Designing a minibinder for a Conidiobolus coronatus lipid transfer protein

The target, phosphatidylglycerol/phosphatidylinositol transfer protein from Conidiobolus coronatus: MQLLAFLPLIATALAQSCSPVFQDKVFNCGTPSDLLQVSSVNLAPETPKRGDTIVLTVNGQLSADITAGSVIYSAEYKGQVVKQVTKDLCESGKCPFKAGPNTLTKEFAIPAAIPAGDYVINIITKTADGAAISHLRGNVNLQ

The starting binder, 72 residues long: MKKYTFTHNGVKINAEPYRTKDSKGKEIYVLKFSKEKDGKIVETLAFVFEDEDEFTEAVKKNLEKLDKFDFN

Computed backbone of the complex, before any changes:
């Protein structure tokens, strides 16, 4: 009778998989099987406004060398994906990412002309074979 | 709602107007553009409207003319 008890627990765990990694603003939605185990995140400025440039810094442990992959950036507003871009993880010759400690920094320019309000940002990184590297989520109120 | 497609130099731009609901059940209107390269979506940009008349004008102004031609 283990199947009945197992199904409810899986659903509950998936609904609560994201953990804060920077105040109440950035969350780790990854799992223990992710190739990058995120240890810390910094976001500057901490309360960004439309027109600002945000700098995101991610520290973590990479369990394998990464030679190819993709990163998907998305923004949601009012329950709709209003922006999504897929980038090559290896752009600008960044690969390989060597196993062990890694620090990753990315700048994001926030358009001034978007609606004010609450946005959900997702950053999902995968290998070329589709293996999970990381999943970060940001909850941002933009004024 | 009709999906609109046009192509330039091997890059497809898809434009999709549609109606849906926000998380509170309120009706909203979306005009979604996607860029497709080598059969894969590489970029999406969408505009959300709460006013149906503004949405209808955005669709009319920007999409119905472009549906008639493929540049490549």

The site runs from Tyr77 to Thr86 of the target, a stretch of strand interrupted by a loop at Lys78 and Gly79. The binder's fourth strand pairs with it, backbone to backbone. All mutations are in the binder, and each trial is compared with the reference, the best design so far. Every structure and binding effect here is computed, not measured.

1. What comes of changing glutamate 43 to isoleucine, threonine 44 to valine and glutamate 50 to lysine? The glutamates form salt bridges with the target's Lys83 and Lys78, respectively, and Thr44 pairs with its Gln84. The set is predicted to be very harmful, leaving no reliable binding arrangement. Lost charge pairing may contribute, with Lys50 possibly repelling Lys78.

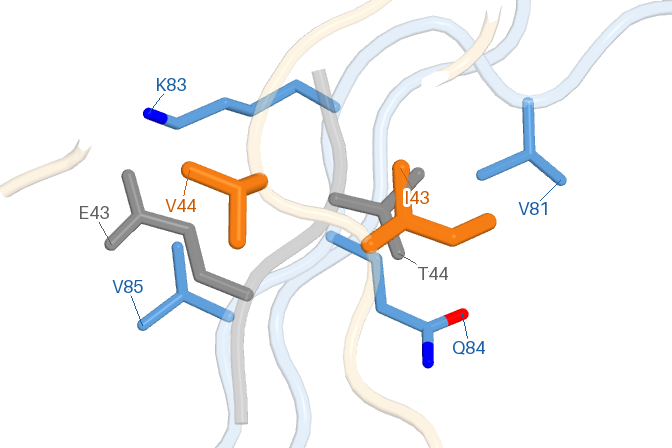
Glutamate 43 to isoleucine and threonine 44 to valine, overlaid on the earlier pose, with old side chains gray, new ones orange and the target's Val81, Lys83, Gln84 and Val85 blue. Dashes in these pictures mark polar contacts in a single prediction; a bond that most other predictions lack is treated as absent in the text.

2. How about tyrosine 18 to isoleucine, glutamate 43 to lysine and valine 48 to lysine? Tyr18 hydrogen-bonds to the target's Gln80, Glu43 pairs with Lys83, and Val48 rests against Tyr77 and Gln80. Affinity is expected to fall sharply, and the binder's placement becomes uncertain. Added positive charge probably suits this lysine-bearing site poorly.

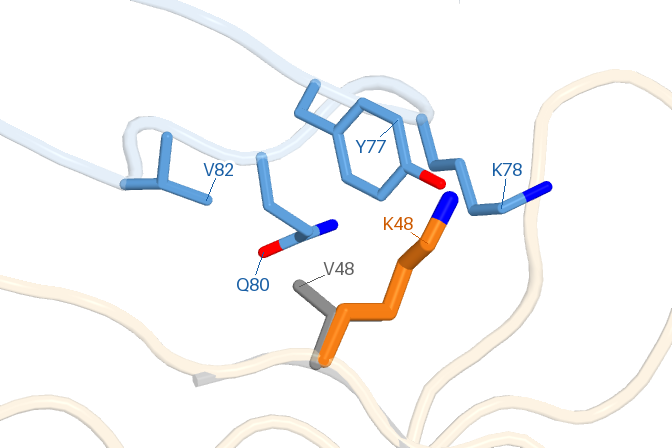
Valine 48 to lysine, overlaid on the earlier pose, near target Tyr77 and Gln80.

3. What if we change valine 42 to aspartate, glutamate 43 to tyrosine and threonine 44 to serine? The old residues meet the target's Thr86, Lys83 and Val85, and Gln84, respectively. This is predicted to be harmless but no better, so the reference stays. The backbone bonds survive, Ser44 adds a hydrogen bond to Gln84's backbone, and Tyr43 lies against Lys83 and Val85. The salt bridge seems replaceable.

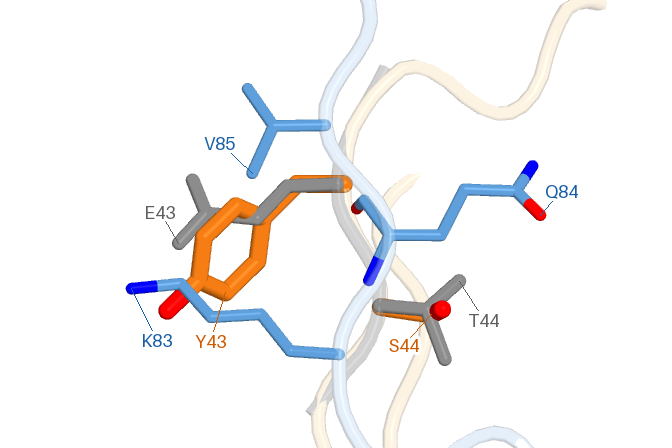
Glutamate 43 to tyrosine and threonine 44 to serine, with target Lys83, Gln84 and Val85.

4. What does threonine 44 to glutamate do alone? Thr44 bonds to the target's Gln84 through its backbone. The mutation is expected to reduce affinity, and no dependable pose emerges. Glutamate favors strands less than threonine does, and its charge may be unwelcome here.

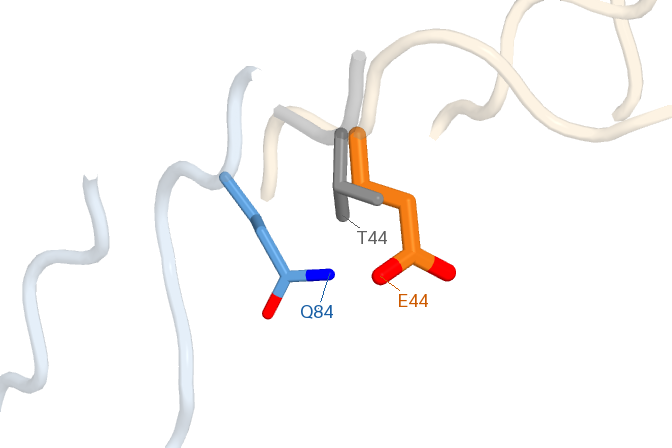
Threonine 44 to glutamate, beside target Gln84.

5. And isoleucine 28 to valine, glutamate 43 to aspartate and threonine 44 to serine? Ile28 grazes the target's Lys78 and Gln80, while the others meet Lys83, Val85 and Gln84. The combination is predicted to be harmful, with the pose in doubt. Ser44 was tolerated in trial 3, so suspicion falls on the shorter side chains at 28 and 43.

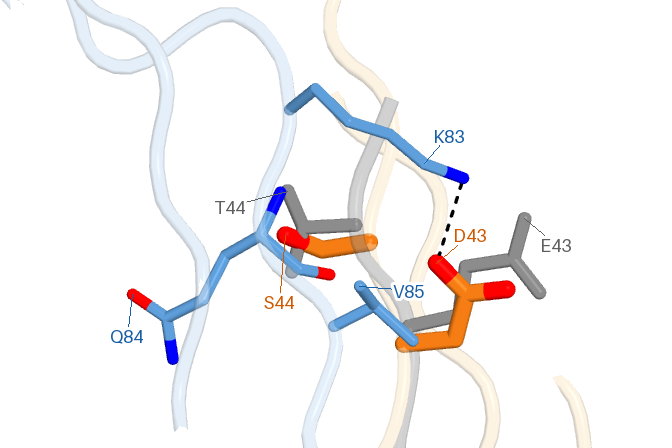
Glutamate 43 to aspartate and threonine 44 to serine, with target Lys83, Gln84 and Val85.

6. What follows from aspartate 22 to serine, isoleucine 28 to leucine and leucine 45 to alanine? The first two brush the target's Lys78, and Leu45 brushes Val82 and Lys83. A large loss of affinity is expected, with no convincing complex. Such faint contacts hardly explain it; the binder's own packing may suffer.

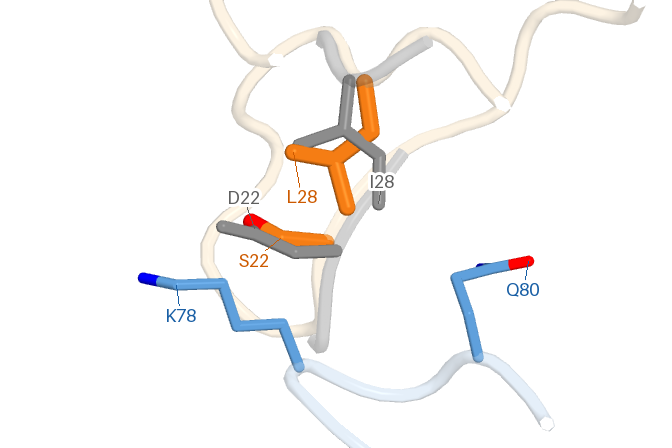
Isoleucine 28 to leucine and aspartate 22 to serine, near target Lys78 and Gln80.

7. Where do tyrosine 18 to glutamate, valine 42 to isoleucine and leucine 45 to asparagine lead? The originals hydrogen-bond to the target's Gln80, pair with Thr86 and skim Val82 and Lys83, respectively. Together the mutations are predicted to be harmful, and the docking is uncertain. Losing the tyrosine or making position 45 polar could be responsible.

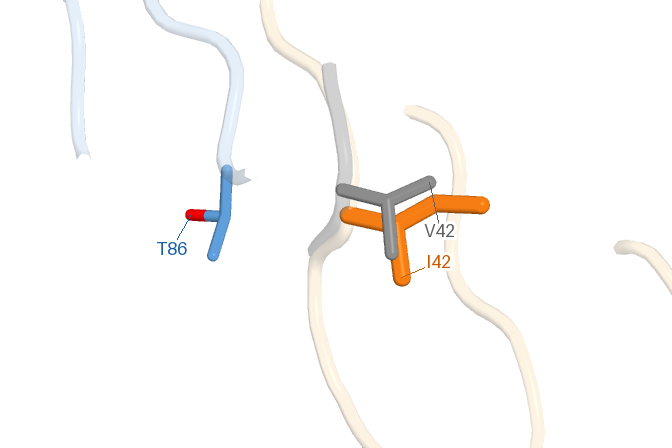
Valine 42 to isoleucine, beside target Thr86.

8. What about serine 23 to asparagine? This loop serine has no lasting contact with the target. The mutation is expected to enhance affinity and enters the reference. Asn23 just reaches the target's Lys78 and Gly79, so its extra length may help the two loops meet.

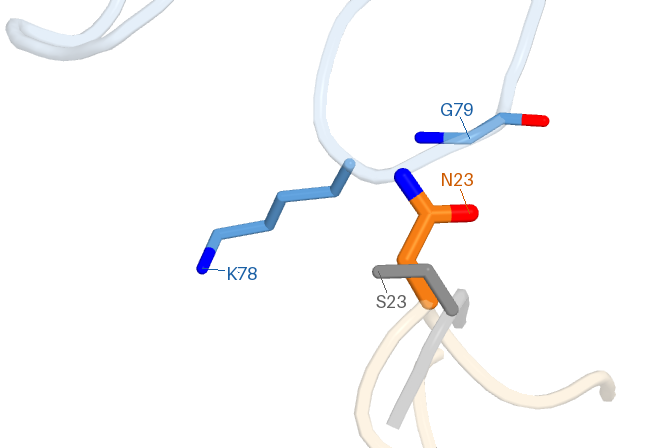
Serine 23 to asparagine, near target Lys78 and Gly79.

9. What if asparagine 23 to serine accompanies leucine 45 to proline and valine 48 to isoleucine? Asn23 skims the target's loop, Leu45 skims Val82 and Lys83, and Val48 leans on Tyr77. The prediction is very harmful, with no trustworthy pose. Besides the loss of Asn23, proline lacks a backbone amide hydrogen and probably distorts the pairing strand.

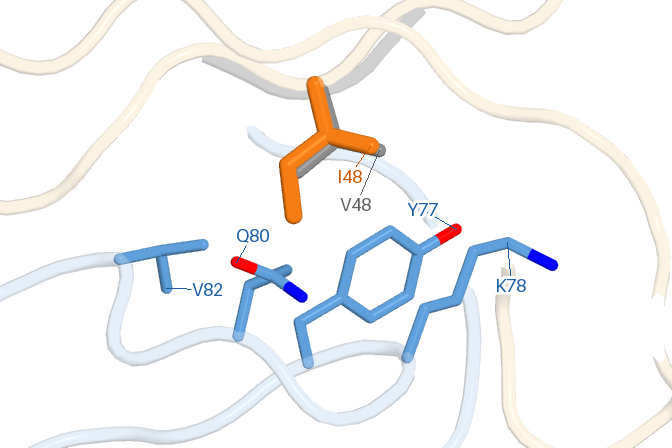
Valine 48 to isoleucine, overlaid on the earlier pose, near target Tyr77 and Gln80.

10. What does lysine 26 to glutamate bring? Lys26 makes no steady contact with the target. The swap is predicted to be harmless, without gain, and is not kept. Glu26 also stays clear, presumably too distant for its charge to matter.

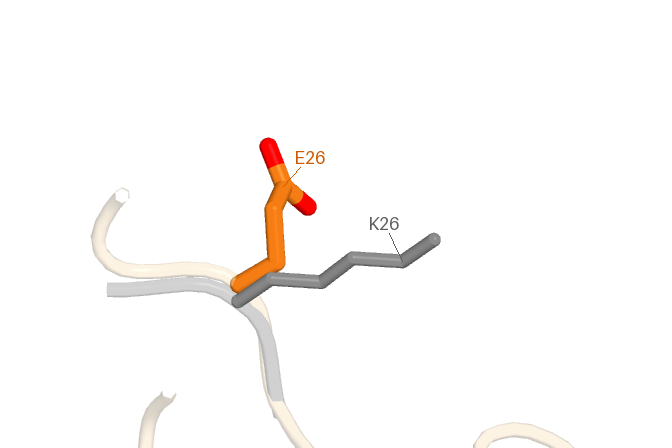
Lysine 26 to glutamate, with no target residue close enough to draw.

11. How do proline 17 to leucine, threonine 44 to isoleucine and glutamate 64 to lysine fare? Only Thr44 contacts the target, at Gln84. The trio is predicted to be helpful and is carried forward. Ile44 keeps the backbone bond and packs against the target's Val81 and Gln84. The binder's Tyr18 and Val48 settle against Gln80, while Glu43 loses its salt bridge. Added nonpolar contact is a plausible reason, though Leu17 and Lys64, still off the interface, may contribute.

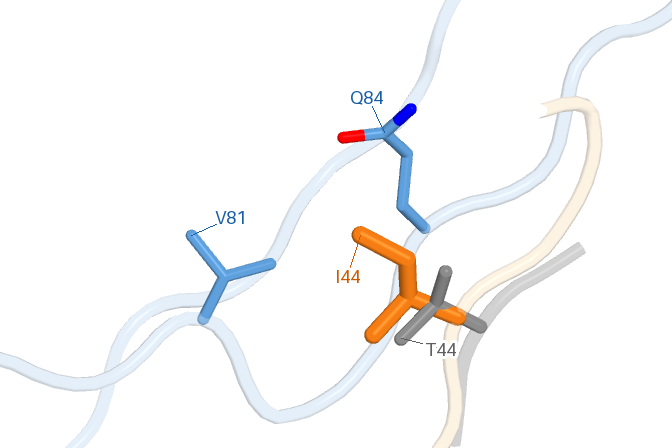
Threonine 44 to isoleucine, with target Val81 and Gln84.

12. What happens with lysine 32 to histidine, valine 42 to glutamine and alanine 46 to serine? Lys32 grazes the target's Gln80 and Val81, Val42 pairs with Thr86, and Ala46 both pairs with and packs against Val82. These are expected to reduce affinity greatly. The pairing persists, and the binder's Ser46 and Asn23 gain hydrogen bonds to the backbone of the target's Val81 and Gly79, but Tyr18 stops packing against Gln80. The new bonds may not repay that loss or the burial of a hydroxyl.

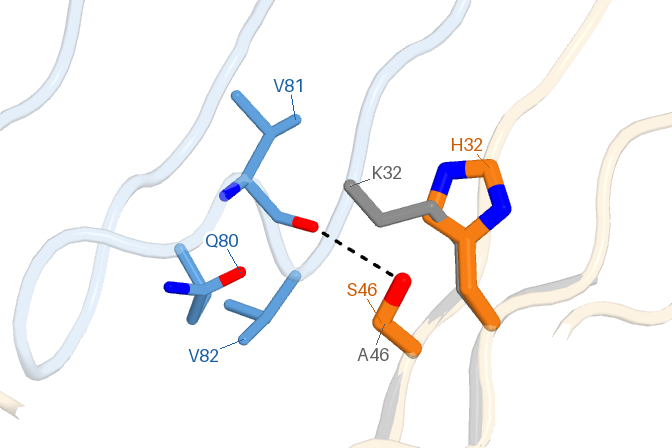
Alanine 46 to serine and lysine 32 to histidine, with target Gln80, Val81 and Val82.

13. And tyrosine 18 to serine, lysine 32 to histidine and alanine 46 to tryptophan? The old residues sit against the target's Gln80, Val81 and Val82. This set is predicted to be severely harmful, and no clear pose remains. Tryptophan may crowd the paired strands, while serine offers Gln80 little surface.

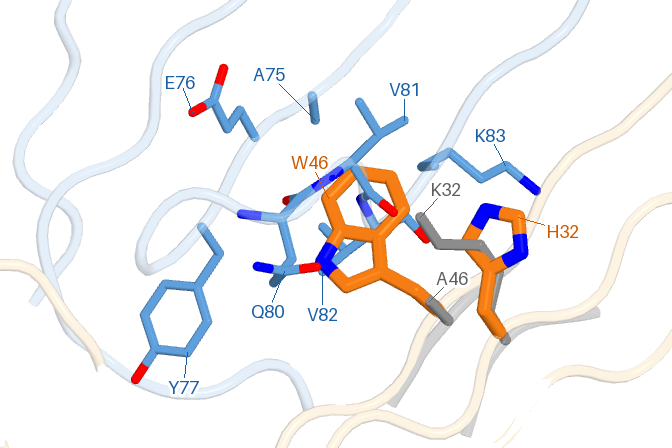
Alanine 46 to tryptophan and lysine 32 to histidine, overlaid on the earlier pose, near target Tyr77 and Gln80 to Lys83.

14. What of lysine 3 to threonine, valine 59 to serine and lysine 61 to glutamate? None of these strand and helix residues steadily touches the target. The group is expected to enhance affinity and joins the reference. The new residues also stay clear, but the backbone of the binder's Phe71 now hydrogen-bonds to the target's Lys83. The effect seems indirect, perhaps through the fold or reduced positive charge.

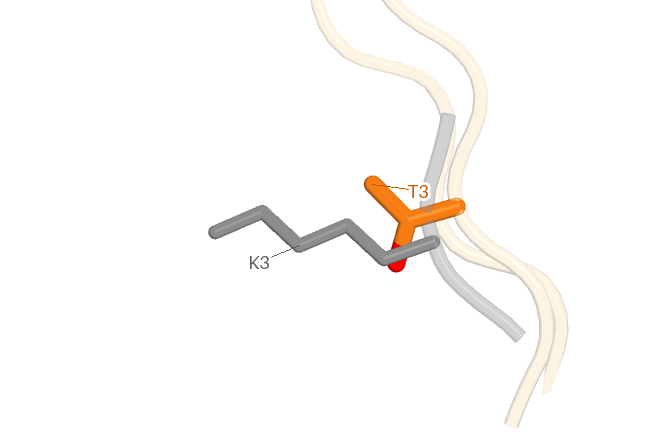
Lysine 3 to threonine, with no target residue within drawing range.

15. What results from tyrosine 18 to leucine, glutamate 50 to aspartate and phenylalanine 71 to leucine? The originals hold the target's Gln80, Lys78 and Lys83, respectively. Much lower affinity is expected. The binder shifts pose, and none of the new residues keeps a steady contact. Leucine lacks tyrosine's hydroxyl, and aspartate may be too short for the salt bridge.

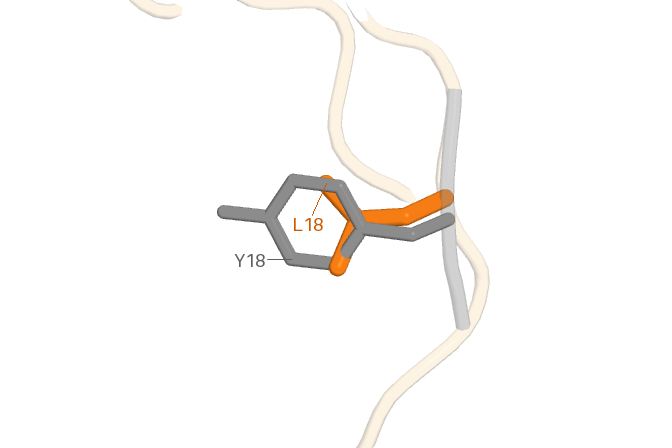
Tyrosine 18 to leucine, with the old binder overlaid on the new pose and no target residue close enough to draw.

16. What does glutamate 50 to leucine do by itself? Glu50 forms a salt bridge with the target's Lys78. The mutation is predicted to be very harmful, leaving the complex unresolved. With lysine and aspartate also appearing in poorer designs, this suggests that both glutamate's charge and its reach matter.

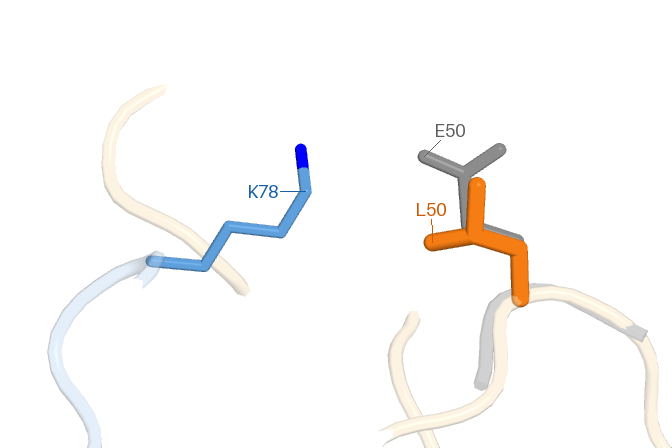
Glutamate 50 to leucine, overlaid on the earlier pose, beside target Lys78.

17. How about isoleucine 41 to serine, alanine 46 to valine and valine 48 to serine? Ile41 brushes the target's Gln84 and Thr86, Ala46 sits against Val82, and Val48 against Tyr77 and Gln80. A steep drop in affinity is expected. In an altered pose, Ser41 loses contact, Val46 keeps only its backbone bond, and Ser48 hydrogen-bonds to Gln80. Those polar bonds probably cannot replace the lost packing.

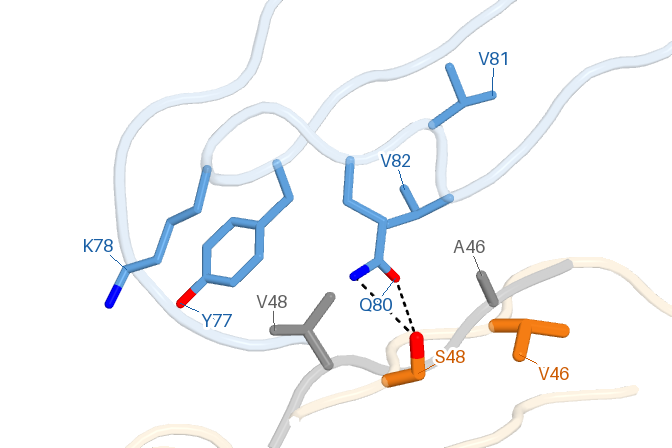
Valine 48 to serine and alanine 46 to valine, with target Tyr77, Gln80 and Val82.

The best design combines the mutations of trials 8, 11 and 14, and is predicted, with a confidently modelled interface, to bind far better than the start: MKTYTFTHNGVKINAELYRTKDNKGKEIYVLKFSKEKDGKIVEILAFVFEDEDEFTEASKENLKKLDKFDFN

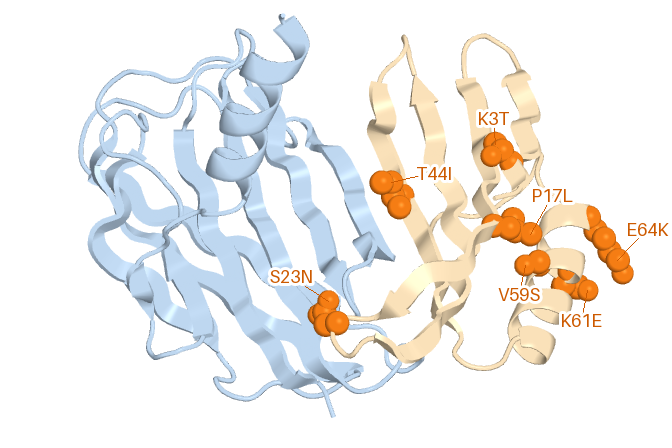
The final complex, with the target pale blue, the binder pale orange and side chains that differ from the start as orange spheres.

What does this target want? The predictions favor a strand whose positions 42, 44 and 46 pair with the target's Thr86, Gln84 and Val82, with nonpolar isoleucine at 44 and small alanine at 46. Around the target's Gln80 they favor Tyr18, for packing and hydrogen bonding, with Val30 and Val48, the latter also covering Tyr77. The target's Lys78 is met by the binder's acidic Glu50 and Asp22 and by Ile28, and asparagine is preferred to serine at 23. The binder's Phe71 backbone reaches Lys83, whose salt bridge to position 43 appears dispensable.

The clearest things to avoid are losing the acid at 50 and placing glutamate at 44. On weaker evidence from combined mutations, the predictions also disfavor replacing Tyr18 or Leu45, enlarging Ala46, and trading Val48's packing for polar contacts.